# Fitting a minibinder to a Streptomyces peptidase inhibitor

How does a small helical protein cover a surface that mixes greasy side chains, charged lysines and polar loops? Hydrophobic groups gain from being buried, while polar groups need a partner to make up for the water they lose. That is the problem posed by this target, a Streptomyces protein of peptidase inhibitor family I36.

Target sequence: MFIRTEQVFELQGDLMDFARRASSAGVALGISASALVFSSAAPSNAAATADPCAGKSETYAIKTYTRNFQAVPLRCGTSTWGYRHIVAKHGFNDSQTANTVARGRQSFGFYYTNLNQCPPMTFKVVFNDGALGGTGVRPQGIITAYYQPGHITSIAHTKNPSAC

The starting minibinder, 82 residues long: SEKEKKLKKGIEKLAKKFEKLLKKEKDKKVKKLIKKIIKAAKEVNVKEIFKYFFKLLSNTDSDEVDDLFDELNKIEGDYASQ

Backbone model:
């Protein structure tokens, strides 16, 4: 369970994350870490190691983005989809994901932002608004999010990023 | 129309790449998903292609599958923009 309070002691997830790293039963390091850490210290220092999905099911939504008042959840997922996948394979960029969901262009199955940078890149957010199979949870939410080279366009499909 | 012919040609090329991937794949669940994508591609059923592609993406961690999804996105994006 992800418990978040903006006040000073919401970081139970951090303690759970440390516990998950303990190995065999005899070690119980997570219990010791839980007992020692008072999570009111500083949210910013926890950002280095916090895993909002530690101990959470694949369907747990760590964040919900918004597009035109429609909810676009980011769920913990597995090694192949969702937050866990994005972090492990691509790296997670929260602000770019939020921007792309909120203001990106929409195609079937994804939102995207063509980034005016050198070389040109596109940030994509793949989203399934249907159910996660076998769970009844709807929508599945964000499957993955990542950068790809170039822009998505019909007018000038540039094979050369000379606009740099 | 010309844009429909371009879409069909792009999807046909994608299907051939999935046929090659299918020959390499050993996981029965993943193979079934790839077969469904190939069938949908032969029917040029874009909605069904995406439906099974989402399931494939959710059940495999493969750079090749990610690259094929980027290719589908480009094909669909070019079609929708024209």
């Amino acid at each position: 369970m992800f418990i978040r309070t903006e006040q000073v002691f919401e970081l139970q997830g951090d303690l759970m994350d440390f516990a998950r790293r303990a190995s065999s039963a005899g070690v119980a390091l997570g219990i010791s870490a839980s007992a020692l850490v008072f999570s009111s210290a500083a949210p910013s220092n926890a950002a280095a190691t916090a895993d909002p999905c530690a101990g959470k099911s694949e369907t747990y939504a760590i964040k919900t983005y918004t597009r035109n008042f429609q909810a676009v959840p980011l769920r913990c997922g597995t090694s192949t989809w969702g937050y866990r996948h994005i972090v492990a394979k691509h790296g997670f960029n929260d602000s770019q994901t939020a921007n792309t969901v909120a203001r990106g262009r929409q195609s079937f199955g994804f939102y995207y932002t063509n980034l005016n940078q050198c070389p040109p890149m596109t940030f994509k957010v793949v989203f399934n608004d249907g159910a996660l199979g076998g769970t009844g949870v709807r929508p599945q939410g964000i499957i993955t999010a990542y950068y790809q080279p170039g822009h998505i366009t019909s007018i000038a499909h540039t094979k050369n990023p000379s606009a740099c | 129309s010309e844009k429909e012919k371009k879409l069909k040609k792009g999807i046909e090329k994608l299907a051939k790449k999935f046929e090659k991937l299918l020959k390499k794949e050993k996981d029965k669940k993943v193979k079934k998903l790839i077969k469904k994508i190939i069938k949908a591609a032969k029917e040029v059923n874009v909605k069904e292609i995406f439906k099974y592609f989402f399931k494939l993406l959710s059940n495999t961690d493969s750079d090749e599958v990610d690259d094929l999804f980027d290719e589908l996105n480009k094909i669909e994006g070019d079609y929708a923009s024209q």

Every structure and outcome here comes from computational prediction, and no binding has been measured.

At the start, the binder's third helix sets F50 against target F108, and F54 against target G109, V126, N128 and I143. Binder D61, D63 and D66 form salt bridges with target K89, while binder D70 pairs with target K124. Each step makes one or more swaps in the parent, the best design so far, and is compared with it.

## The third and fourth helices

The first step, G77E, ranks better. The glycine in the fourth helix has no consistent partner, whereas glutamate reaches target I152. The added contact may help, as may replacing a flexible glycine with a better helix former, even though binder E76 loses its hydrogen bond to target S107. This variant becomes the parent.

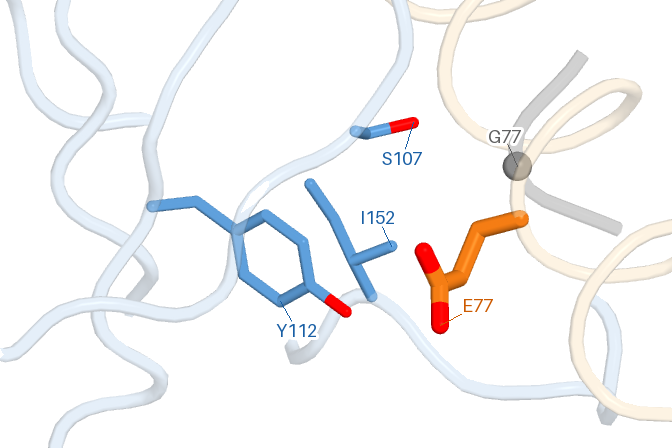
G77E, with the old residue in gray, the new one in orange and target S107, Y112 and I152 in blue. These views use one predicted model apiece and draw its polar contacts as dashes; some don't hold up in repeat predictions, and the text doesn't count them.

With F50R/F54Q/E77W, computed binding goes down. The parent's phenylalanines cover target F108 and the patch around I143, and its E77 touches target I152, but the variant cannot be placed reliably. Turning both rings into polar side chains is a plausible cause, though the tryptophan's effect cannot be separated out.

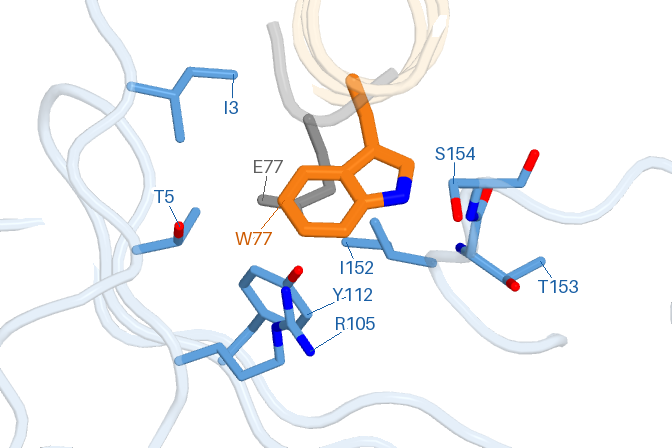
E77W among target residues including R105, Y112, I152 and S154.

F50Y/N59E/S62E comes out behind in the prediction. Tyrosine keeps the contact with target F108 and adds G109, position 59 still grazes target T80, and position 62 loses its faint touch on target K89. The binder also shifts, and these contacts single out no culprit.

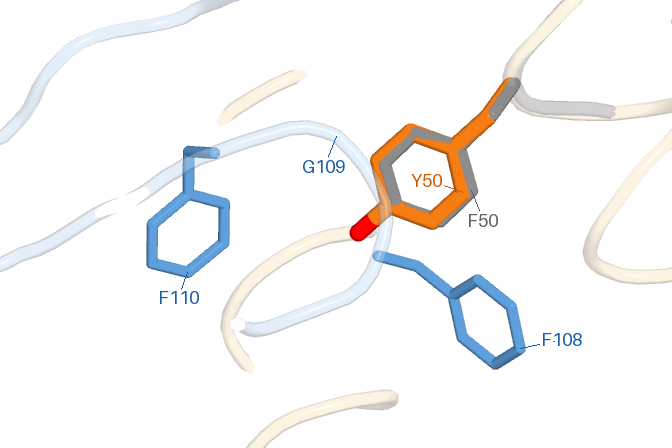
F50Y beside target F108, G109 and F110, with the old binder laid onto the new pose.

## Around the connecting loop and target F108

S58I ranks far worse. Binder S58, late in the third helix, makes a backbone hydrogen bond to target T80, rests against W81 and hydrogen-bonds to Q140. With isoleucine, the model finds no dependable arrangement. A branched side chain without a hydroxyl probably suits neither the space nor the polar partner.

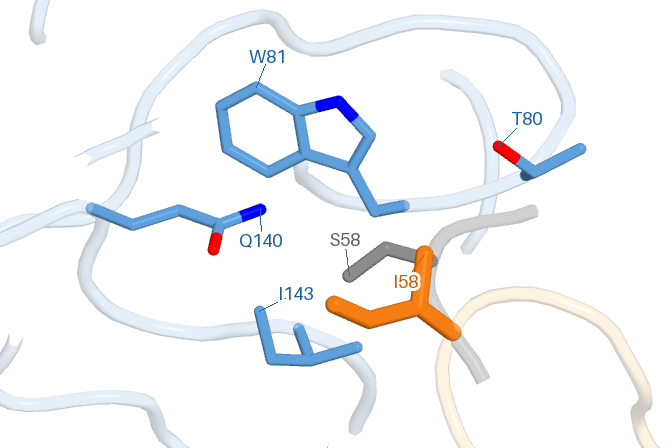
S58I with target T80, W81, Q140 and I143.

Predicted binding is reduced by D61L. In the loop between the third and fourth helices, aspartate lies against target K89 and forms a salt bridge with it. Leucine touches target T80 instead. Although binder F54 picks up target F127, the new packing apparently cannot repay the lost charge pair.

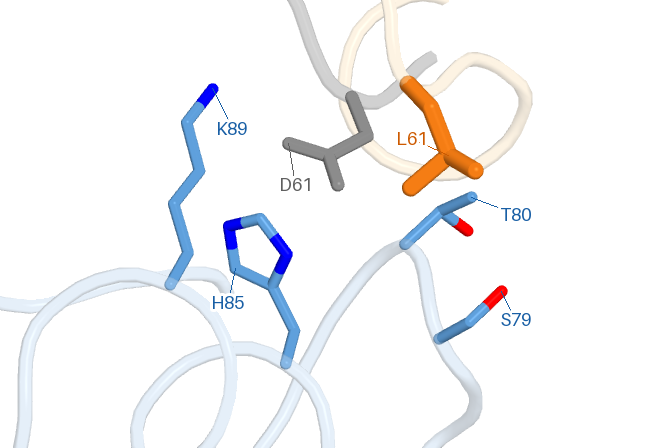
D61L near target S79, T80, H85 and K89.

E76D underperforms in silico. Glutamate at this fourth-helix position leans on target F108, while the aspartate variant's placement is uncertain. The charge is the same, so shorter reach or aspartate's weaker preference for helices may be responsible.

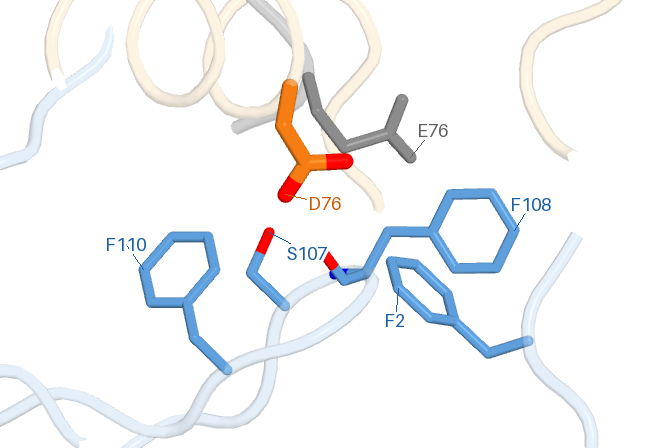
E76D near target S107, F108 and F110, with the variant laid onto the earlier design's pose.

Back in the loop, D61S ranks worse. Serine is small and polar but cannot reproduce the salt bridge to target K89, and no trustworthy pose emerges. Together with the leucine result, this suggests that the negative charge itself matters. The parent still carries only G77E.

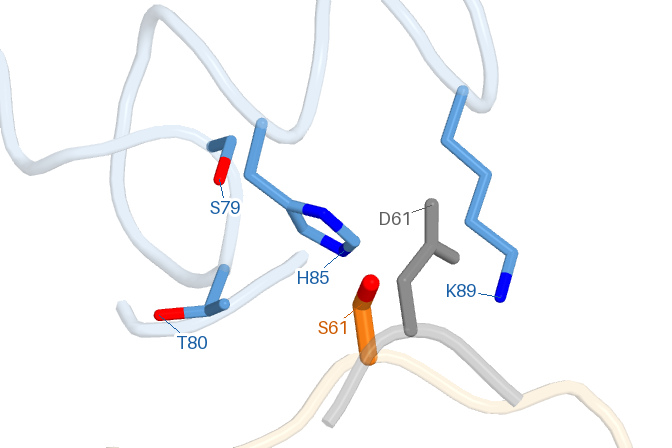
D61S alongside target S79, T80, H85 and K89.

## The face of the third helix

Computed binding goes up sharply with K55D. The lysine has no lasting contact, but aspartate hydrogen-bonds to the backbone of target G133. A backbone NH is a natural partner for a carboxylate, and a short side chain gives up little freedom to hold it, which may explain the gain.

Other contacts rearrange too. Binder F54 trades target V126 for F127, binder F69 reaches target G109, and binder N73 bonds to target S107. The links from binder D66 to target K89 and from binder D70 to target Y146 disappear. K55D is carried forward.

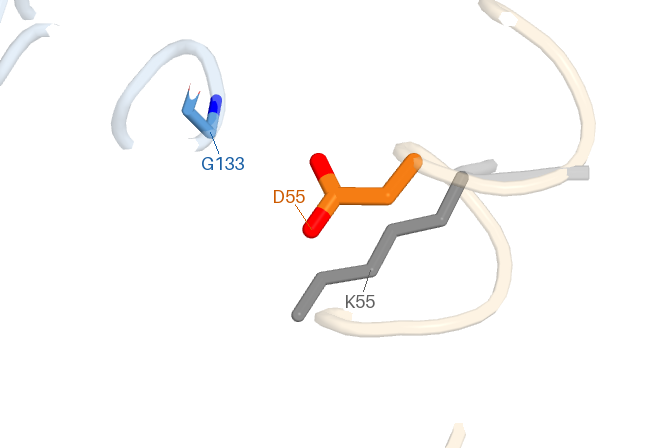
K55D next to target G133.

F54L/D61Y/F69Q falls far behind in the prediction. In the parent, F54 nestles among target G109, F127, N128 and I143, binder D61 pairs with target K89, and binder F69 covers target G109 and F110. The variant has no reliable docking position. Lost aromatic surface and lost charge could both contribute.

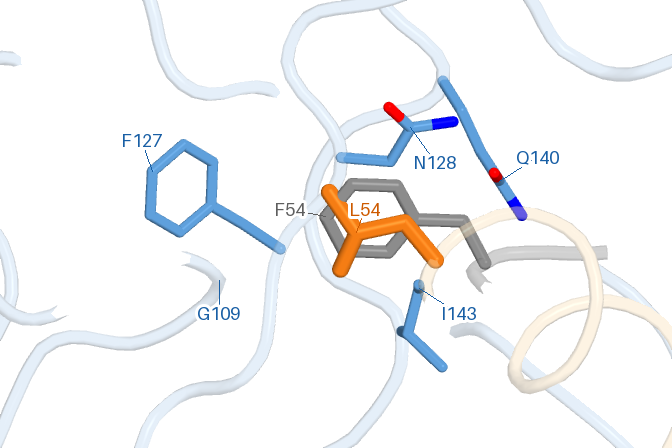
F54L amid target G109, F127, N128, Q140 and I143.

S58M greatly reduces predicted binding. Serine's network with target T80, W81 and Q140 gives way to an uncertain complex. Methionine is flexible and unbranched, so branching alone seems not to explain the isoleucine result. Both replacements are larger than serine and lack its hydroxyl.

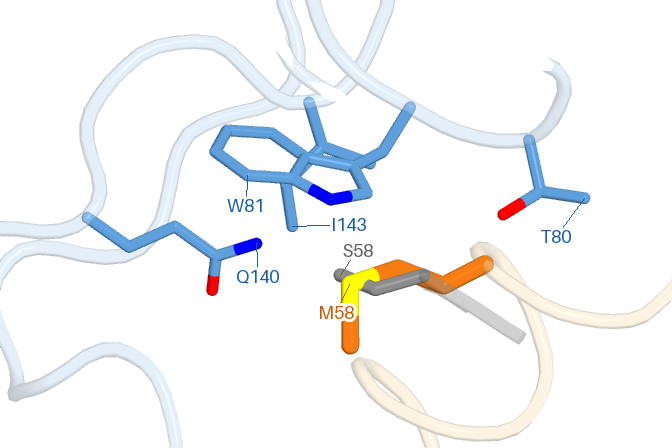
S58M beside target T80, W81, Q140 and I143.

## Where the fourth helix meets the target's rings

E76W ranks worse. Tryptophan touches target F108, as glutamate does, but binder F69 leaves target G109 and F110, and binder N73 loses its bond to target S107. There are gains, including binder K47 against target F108 and the restored bridge from binder D66 to target K89. On balance, the bulky ring seems to unsettle more than it adds.

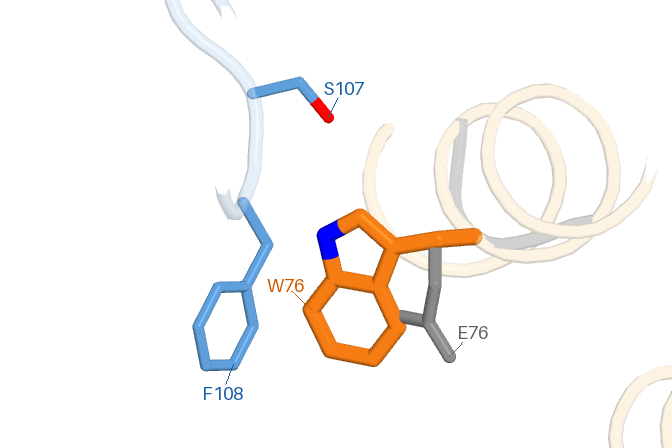
E76W with target S107 and F108, the old binder superimposed on the new pose.

For F69M/K74D/A80V, computed binding goes down. Methionine keeps target F110 but lets go of G109, and position 74 has no steady partner before or after. Valine exchanges alanine's contact with target F108 for a glancing one with R105. Binder N73 also gives up hydrogen bonds to target S107 and the backbone of F108 and G109, turning to K124. A looser hold on this target loop may be the cost, though no single swap can be blamed.

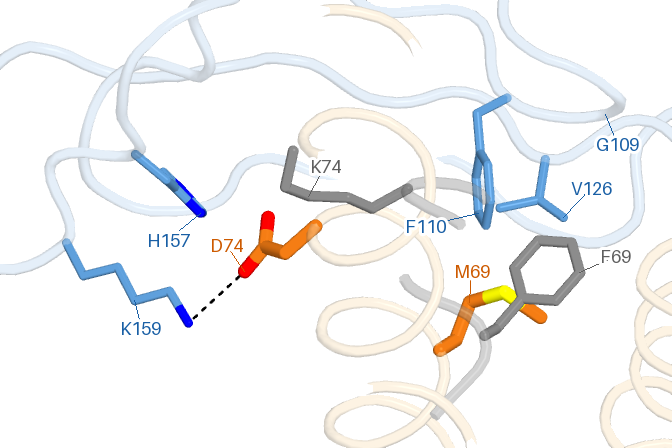
F69M and K74D with target G109, F110, V126, H157 and K159.

## Beside target T80 and K89

N59W underperforms by a wide margin in silico. Asparagine only brushes target T80, and tryptophan does little more, skimming T80 and G133. The binder moves, however, parting its F69 from target F110 and its A80 from target F108. Bulk at a marginal position can apparently disturb packing on the neighboring helix.

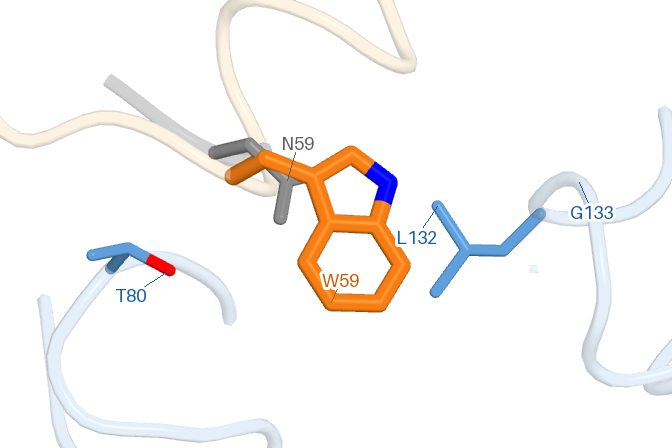
N59W near target T80, L132 and G133.

S58N/N59D/F69Y ranks far worse. In the parent, these positions meet target T80, W81 and Q140 on one side and G109 and F110 on the other. The variant's pose is too uncertain to read. Losing the serine would fit the earlier results at position 58, but the other swaps may share the blame.

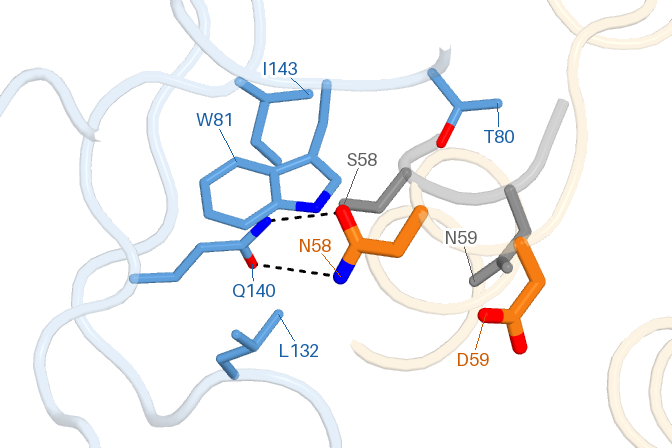
S58N and N59D among target T80, W81, L132, Q140 and I143.

D61Y on its own sends computed binding down steeply. Tyrosine lies against target H85 and K89 but cannot keep aspartate's salt bridge to the lysine. Farther away, binder N73 loses its bond to the backbone of target F108, and binder A80 loses contact with that residue. Again, packing seems a poor substitute for charge here. The parent remains K55D/G77E.

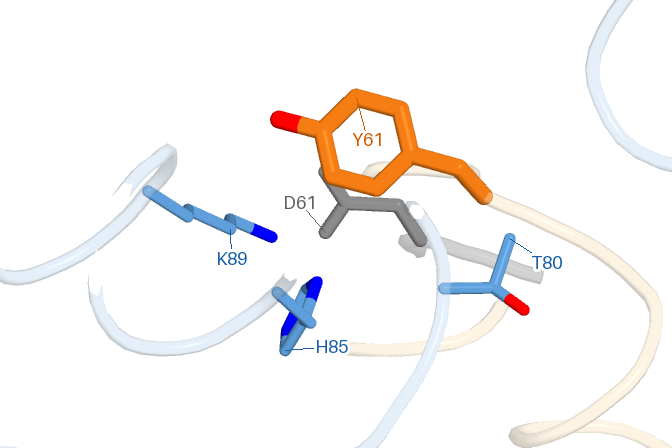
D61Y beside target T80, H85 and K89.

## The target's N-terminal helix

E4D/K74D/E76L comes out ahead in the prediction and is kept. In the binder's first helix, D4 touches target V8, where glutamate had no regular contact. Position 74 stays unengaged. Leucine retains position 76's contact with target F108 and adds L15.

The pose shifts, bringing binder L7 against target L11, binder F50 against target F18 and binder N73 against target F108, while binder F69 leaves target F110. Broader hydrophobic coverage of the target helix is a reasonable explanation, but none of these swaps is tested alone.

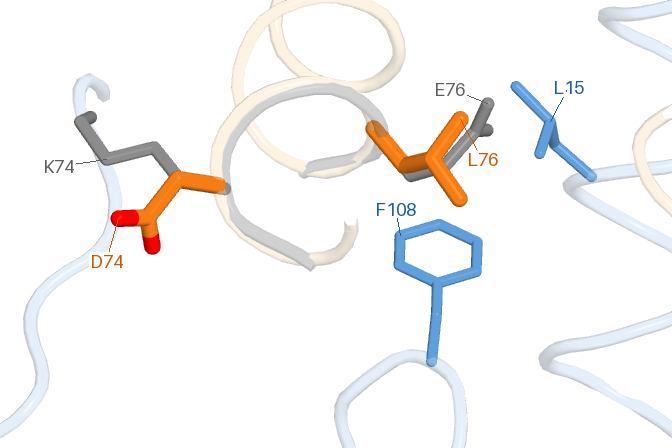
E76L and K74D with target L15 and F108, the old binder laid onto the new pose.

## What this surface asks of a binder

The best design overall carries E4D/K55D/K74D/E76L/G77E. It ranks far better than the start, and its interface is predicted with confidence.

Final sequence: SEKDKKLKKGIEKLAKKFEKLLKKEKDKKVKKLIKKIIKAAKEVNVKEIFKYFFDLLSNTDSDEVDDLFDELNDILEDYASQ

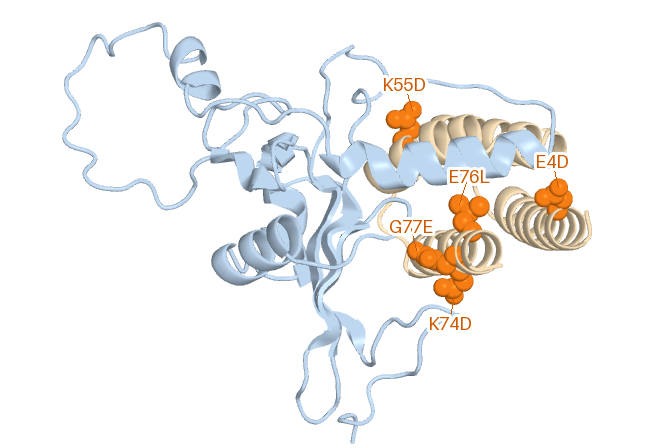
The final complex, with the target in pale blue, the binder in pale orange and side chains that differ from the start as orange spheres.

The predictions favor short polar side chains with well-placed partners. The clearest cases are binder D55 for the backbone of target G133, binder S58 for target T80, W81 and Q140, and binder D61 for target K89. Glutamate is preferred to glycine at binder position 77, where it ends up meeting target S107 and F108. Binder D63, D70 and N73 add polar links to target K89, K124 and the S107 loop, though they are never varied.

Alongside these, the top-ranked design keeps phenylalanines at 50, 54 and 69 and places a leucine at 76, between target L15 and F108. The support for these hydrophobic choices comes from combined swaps, so it is less direct.

The predictions disfavor larger side chains at binder position 58, neutral ones at 61, tryptophan at 59, and either aspartate or tryptophan at 76. On this target, they favor adding hydrophobic contact while leaving the polar anchors at 55, 58 and 61 in place.